Substitutions in a minibinder against a bacterial tRNA-binding domain-containing protein

Target sequence: MSDWQEFRVRAGTVVRAEPNTGARDPAYCLWIDFGPLGELQSSAKVTDRYAAGELVGTQVIAITGFEPIRVGGFRSDVLVLGVLTDRGVVLLRPDQPVAAGDEVA

Starting binder, 91 residues: SVLSAEEAAAQAIKLLEGGSGKDIPKPSEEFMKAVRESKEKAKSPKEFLEAVLNLLEEETRKFWRAGDADKTNFFATVWFQVLSLYNAVSR

Predicted complex (target, then binder):
Amino acid sequence: MSDWQEFRVRAGTVVRAEPNTGARDPAYCLWIDFGPLGELQSSAKVTDRYAAGELVGTQVIAITGFEPIRVGGFRSDVLVLGVLTDRGVVLLRPDQPVAAGDEVA
Amino acid sequence: SVLSAEEAAAQAIKLLEGGSGKDIPKPSEEFMKAVRESKEKAKSPKEFLEAVLNLLEEETRKFWRAGDADKTNFFATVWFQVLSLYNAVSR
Repeated sequence: MSDWQEFRVRAGTVVRAEPNTGARDPAYCLWIDFGPLGELQSSAKVTDRYAAGELVGTQVIAITGFEPIRVGGFRSDVLVLGVLTDRGVVLLRPDQPVAAGDEVA
Repeated sequence: SVLSAEEAAAQAIKLLEGGSGKDIPKPSEEFMKAVRESKEKAKSPKEFLEAVLNLLEEETRKFWRAGDADKTNFFATVWFQVLSLYNAVSR
């Protein structure tokens, strides 16, 4: 059972995105399909450069294996990765489409 | 021209010590003590990198549970960078 908590870096497909109105900082509630792992959630501070609607259907890179926490009342399971820039966070993405849940190695 | 395990180990320490920018989180003295103790105990640079990955995961989880997004992001980013170094010298 300890292996289910191991950090893994995986691609996921965003299936729904909405403002996290309960969060202290601007953030989106993201629902992300990770294929065999199922649908997981993340509160992500990526509002500077992305509209919520444009995220739906796009792929992101996330660290999986966290215990759930609540951010503004929204369950957050995974950490979506991005590059911090002076104009906001830019998401890491697969260069070409991959299967949801595929692992970065 | 190929990254050695010794160079990867040195780079991992540099990532933890060489924060630039005024608002970048820094590891605690207790965390860095654990890193240095791991270096003393490790039988090889690759064993050291494995120990550092474990310490970084633990620290990332600590700040995740605390809801500290800035520190979570810092330690997770260093974890990913060290993982990349480890994989490069293990293949």

The site on this tRNA-binding domain-containing protein combines hydrophobic strand and loop residues, including F7, V9, I63, F66, I69, L81 and V104, with charged ones such as K45 and E67. The binder meets it with helices 3 and 4. All structures and outcomes here are computed predictions, with no binding measured.

Round 1 combines W64L, R65H and W79V. Binder W64 lies against target F66, I69 and S76 to V78, binder R65 pairs with target E67, and binder W79 covers target F7, V9 and I63. Predicted affinity moves sharply downward. The binder can no longer be placed reliably, perhaps because two large rings are gone, though no single substitution can be blamed.

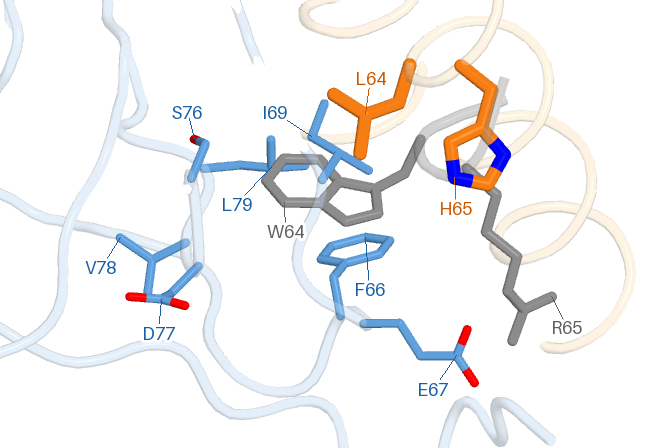
W64L and R65H near target F66, E67 and I69, with old side chains gray, new ones orange and target residues blue. The close-ups each come from a single predicted structure, whose polar contacts are dashed; a bond that most other predictions lack is treated as absent in the text.

Round 2 tries R65V, A69R and A76S. Besides the salt bridge from binder R65, the old residues offer only glancing contacts with target K45, I63 and L79. The modelled interface is plausibly less stable. Valine gives up the bridge, and the new arginine sits near the equally positive target K45, so either could contribute.

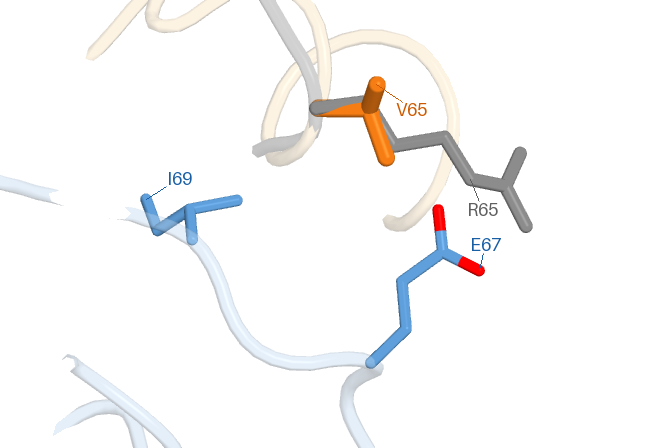
R65V beside target E67 and I69.

Let's talk about Q11L, G21D and N54K in round 3, all at positions without lasting target contact. Together they hurt predicted binding. The new residues make no lasting contact either, so the contacts leave this unexplained.

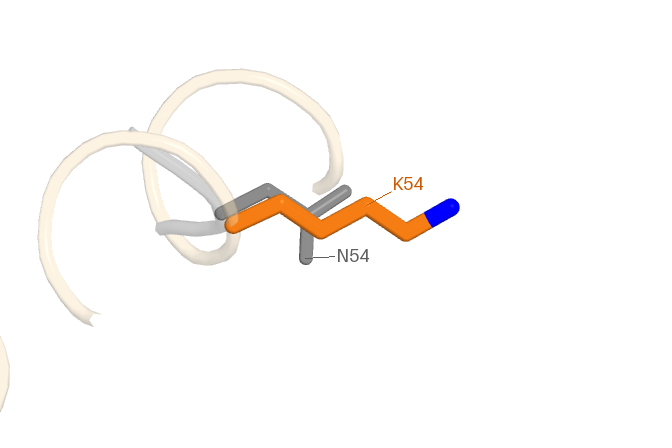
N54K, with no target residue close enough to draw.

Round 4 replaces both interface tryptophans through W64I and W79E, and adds R91M at the binder's non-contacting end. Computed affinity falls steeply. Again no dependable binding arrangement emerges. Lost aromatic surface and a charge facing hydrophobic target residues are reasonable suspects.

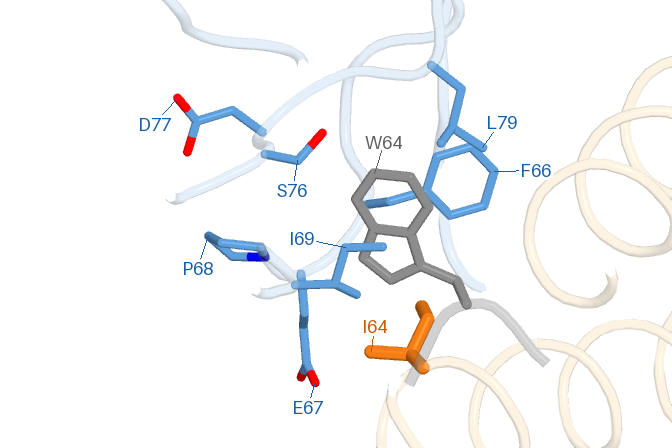
W64I with target F66, E67, I69 and S76.

Round 5 makes E57M in helix 3, where the glutamate rests on target F7. The predicted interface is plausibly more stable, and this becomes the baseline. Methionine touches target S2, D3, W4 and F7, while binder L53 and N54 also engage target W4. A flexible, uncharged side chain probably suits these aromatic neighbours better than a carboxylate does.

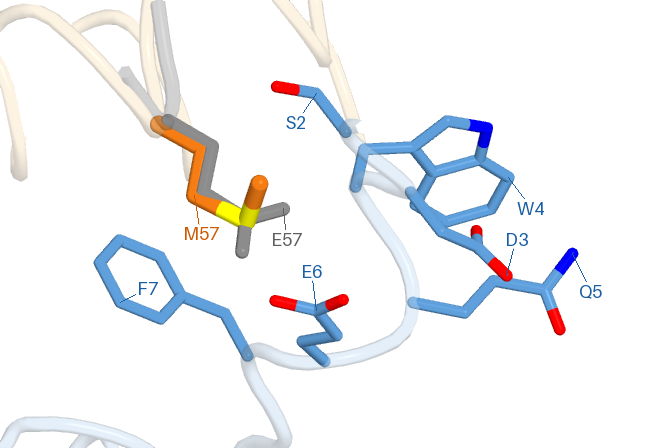
E57M along target S2 to F7.

Round 6 brings us to L53M, at a leucine that leans on target W4. It hurts modelled binding. Methionine fails to hold that contact, and binder N54 slips off target S2. Leucine's branched shape may fit the ring better.

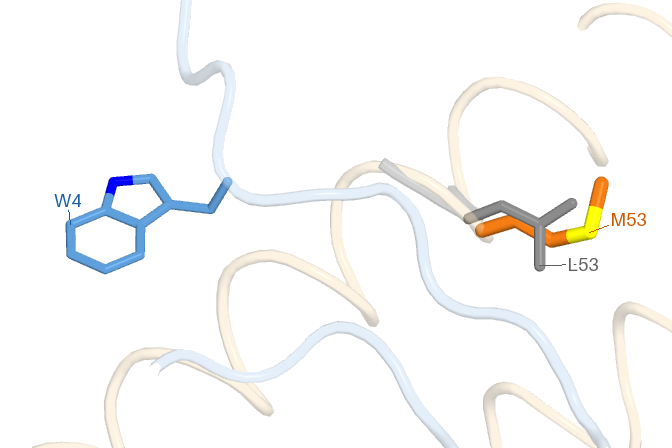
L53M beside target W4.

Round 7 is D70Q in helix 4, where the aspartate forms a salt bridge with target K45. Expected affinity moves downward. Glutamine finds no steady partner, which suggests that the negative charge is what counts here.

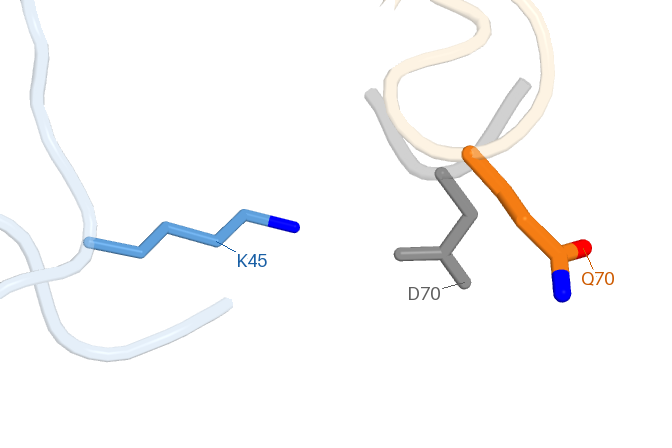
D70Q beside target K45.

Round 8 tests N73M, at a helix 4 asparagine that only grazes target L79. The computed interface is plausibly more stable, so M73 joins M57 in the baseline. Methionine reaches target L81, G82 and L84, apparently covering a nonpolar patch that the short amide leaves unused. Elsewhere, binder R61 switches its salt bridge from target E6 to E67.

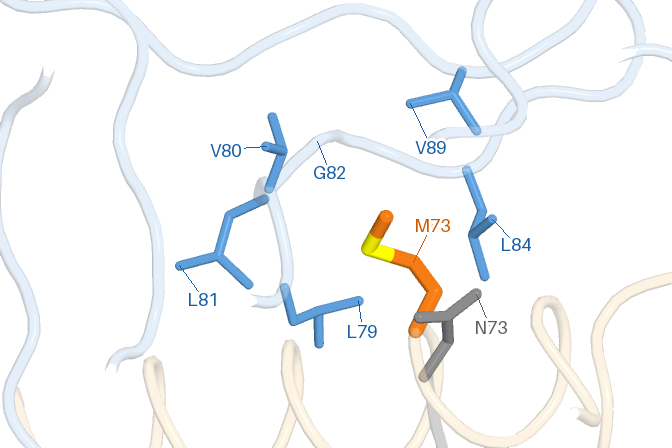
N73M among target L79, L81, G82 and L84.

For round 9, consider E58Y, A76S and F80W. Binder E58 touches target M1, binder A76 skims the surface, and binder F80 nestles among target V9, L81, L92 and V104. The set badly hurts predicted binding. The tyrosine hydrogen bonds to target D3 and the serine changes little, but the tryptophan loses target L81 and L92. It may be too bulky, although it is not tested alone.

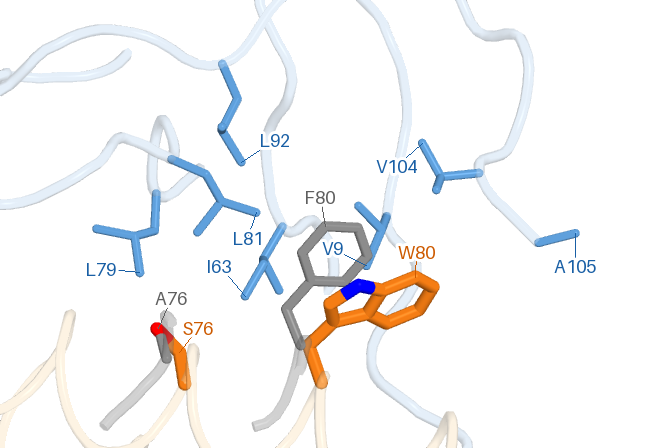
F80W and A76S with target V9, I63, L81, L92 and V104.

Round 10 combines I24M, E50V and M57D. The first two old residues brush target L84 and W4 respectively, while binder M57 lies against target S2, W4 and F7. Modelled affinity drops a long way. Binder M24 settles onto target L84, but the valine makes no steady contact and the aspartate keeps only target F7. Returning a charge to position 57 is one likely cost.

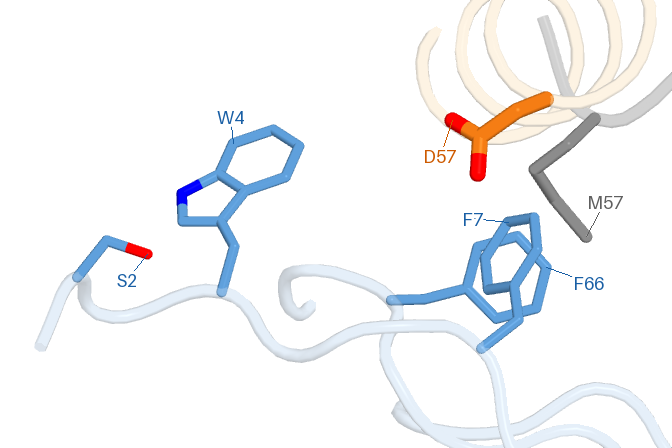
M57D near target S2, W4, F7 and F66.

Round 11 makes F80M alone, replacing the ring held among target V9, L81, L92 and V104. The interface is predicted to be less stable. Methionine retains only target V9 and L81, so hydrophobicity without the ring's shape seems insufficient.

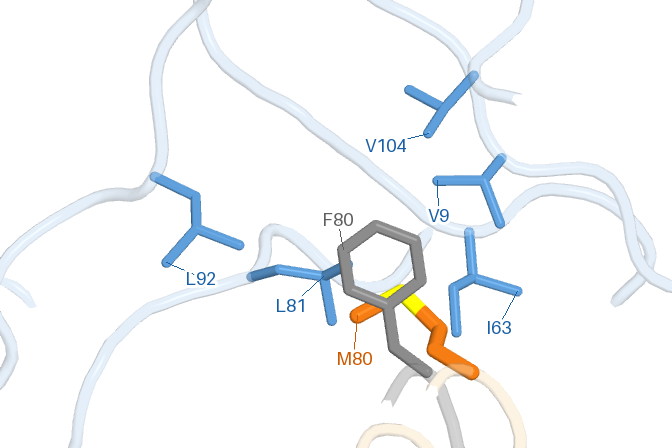
F80M among target V9, L81, L92 and V104.

Let's talk about F74V in round 12, where the phenylalanine only just reaches target L84. It leaves predicted binding about the same, and the baseline stays. Valine makes a similarly faint contact, as might be expected at the edge of an interface.

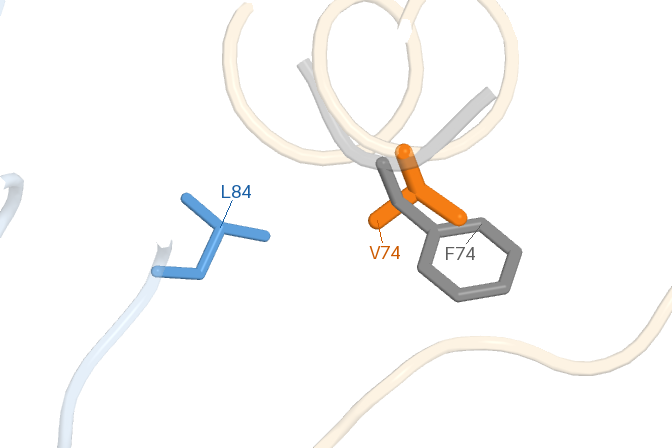
F74V beside target L84.

Round 13 brings I24T, W64R and T77S. Binder I24 grazes target L84, and binder T77 grazes target L81 and G82. Binder W64 spreads over target F66, I69 and S76 to L79, and hydrogen bonds to the target E67 backbone. Computed affinity moves upward, and all three enter the baseline. Arginine keeps target F66, I69 and the E67 bond, and adds a hydrogen bond to the target S76 backbone, while the other two positions lose contact. The added bond may help, but this round cannot assign credit.

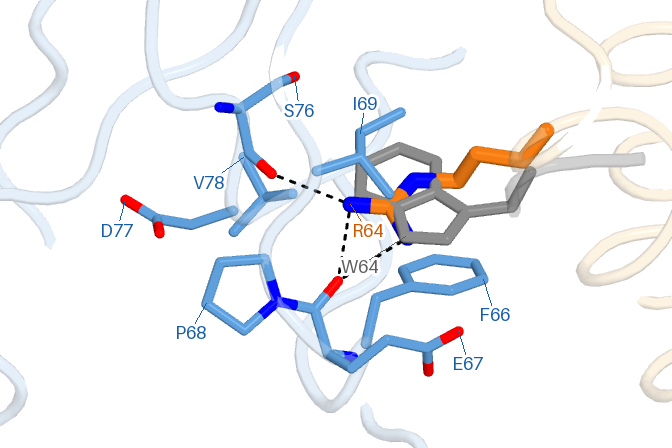
W64R with target F66, E67, I69 and S76.

Round 14 tries F80Y, again at the ring surrounded by target V9, L81, L92 and V104. The modelled interface is plausibly as stable as before, and phenylalanine stays. Tyrosine keeps the same partners, which supports a preference for a single six-membered ring.

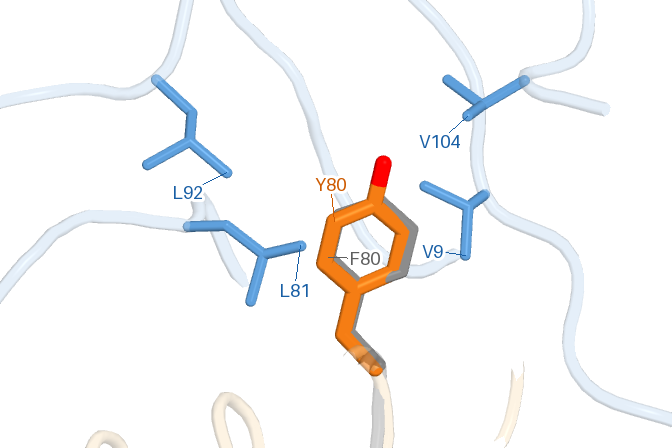
F80Y among target V9, L81, L92 and V104.

Round 15 turns to T60V, at a helix 3 threonine touching target F66. It makes no real difference to expected binding and is not kept. The similarly shaped valine preserves the contact, so the hydroxyl seems dispensable.

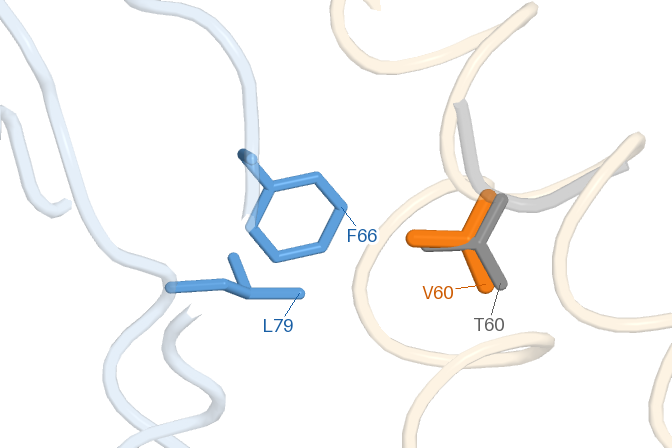
T60V near target F66 and L79.

Round 16 is W79Y, at the helix 4 tryptophan spanning target F7, V9 and I63. Predicted affinity moves far downward. Tyrosine keeps target F7 and hydrogen bonds to the target W4 backbone, but loses both strand residues. The broader indole is probably needed to cover this patch.

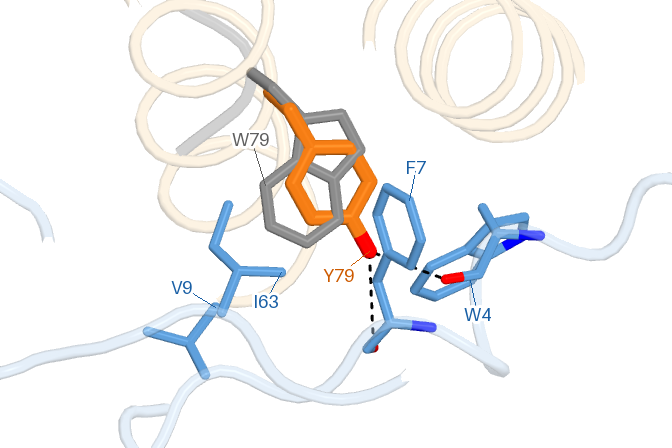
W79Y with target W4, F7, V9 and I63.

Round 17 makes R64W, replacing the arginine that bonds to the backbone at target E67 and S76. The computed interface is plausibly less stable. Tryptophan regains its wider footprint but lacks the bond to target S76. This isolates position 64 and favors arginine, perhaps because satisfying the backbone is worth more here than covering extra surface.

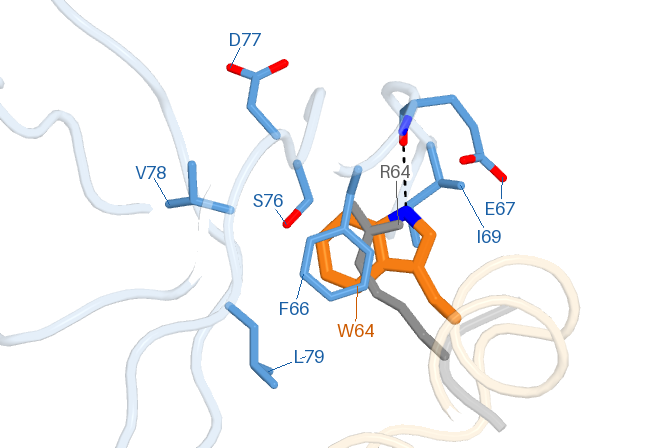
R64W with target F66, E67, I69 and S76 to L79.

In round 18, take M57D on its own, where methionine now touches target S2, F7 and F66. It greatly hurts modelled binding. Aspartate hydrogen bonds to target S2 and the backbone of target D3 and W4, but loses target F66. Stripping water from a carboxylate beside aromatic rings likely costs more than those bonds repay, consistent with methionine also outranking glutamate.

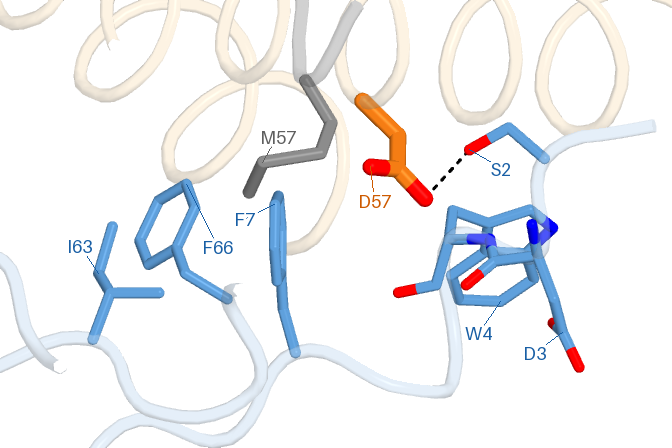
M57D near target S2, D3, W4, F7 and F66.

The best design overall is the round 13 baseline, carrying I24T, E57M, W64R, N73M and T77S. Its predicted binding is far better than the starting design's, and its interface is modelled with confidence.

Final sequence: SVLSAEEAAAQAIKLLEGGSGKDTPKPSEEFMKAVRESKEKAKSPKEFLEAVLNLLMEETRKFRRAGDADKTMFFASVWFQVLSLYNAVSR

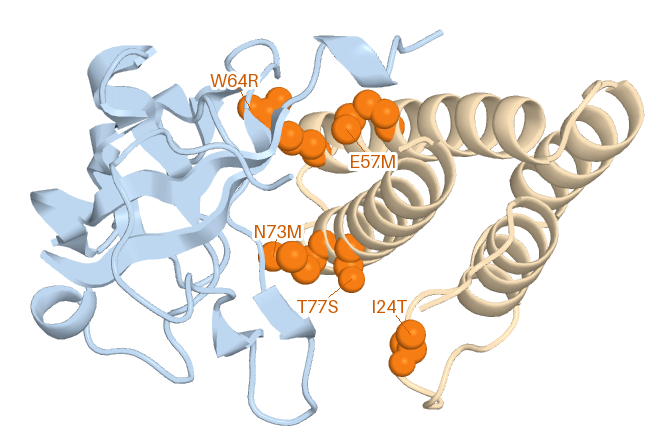
The whole final complex, with the target pale blue, the binder pale orange and side chains that differ from the start as orange spheres.

On binder helix 4, the predictions favor hydrophobic side chains matched in shape to their patches. That means tryptophan at 79 over target F7, V9 and I63, phenylalanine or tyrosine at 80 among target V9, L81, L92 and V104, and methionine at 73 reaching target L81, G82 and L84. Aspartate at 70 supplies the countercharge to target K45.

On helix 3, they favor leucine at 53 against target W4, methionine at 57 beside target F7 and F66, and arginine at 64, which combines nonpolar contact with hydrogen bonds to the target backbone. Binder positions 60 and 74 tolerate valine.

The predictions argue against an acidic residue at binder position 57, a smaller side chain at 79, methionine at 53 or 80, and losing the charge at 70. Tryptophan at 80 and a positive charge near target K45 also look unfavorable, though that evidence comes only from combined substitutions.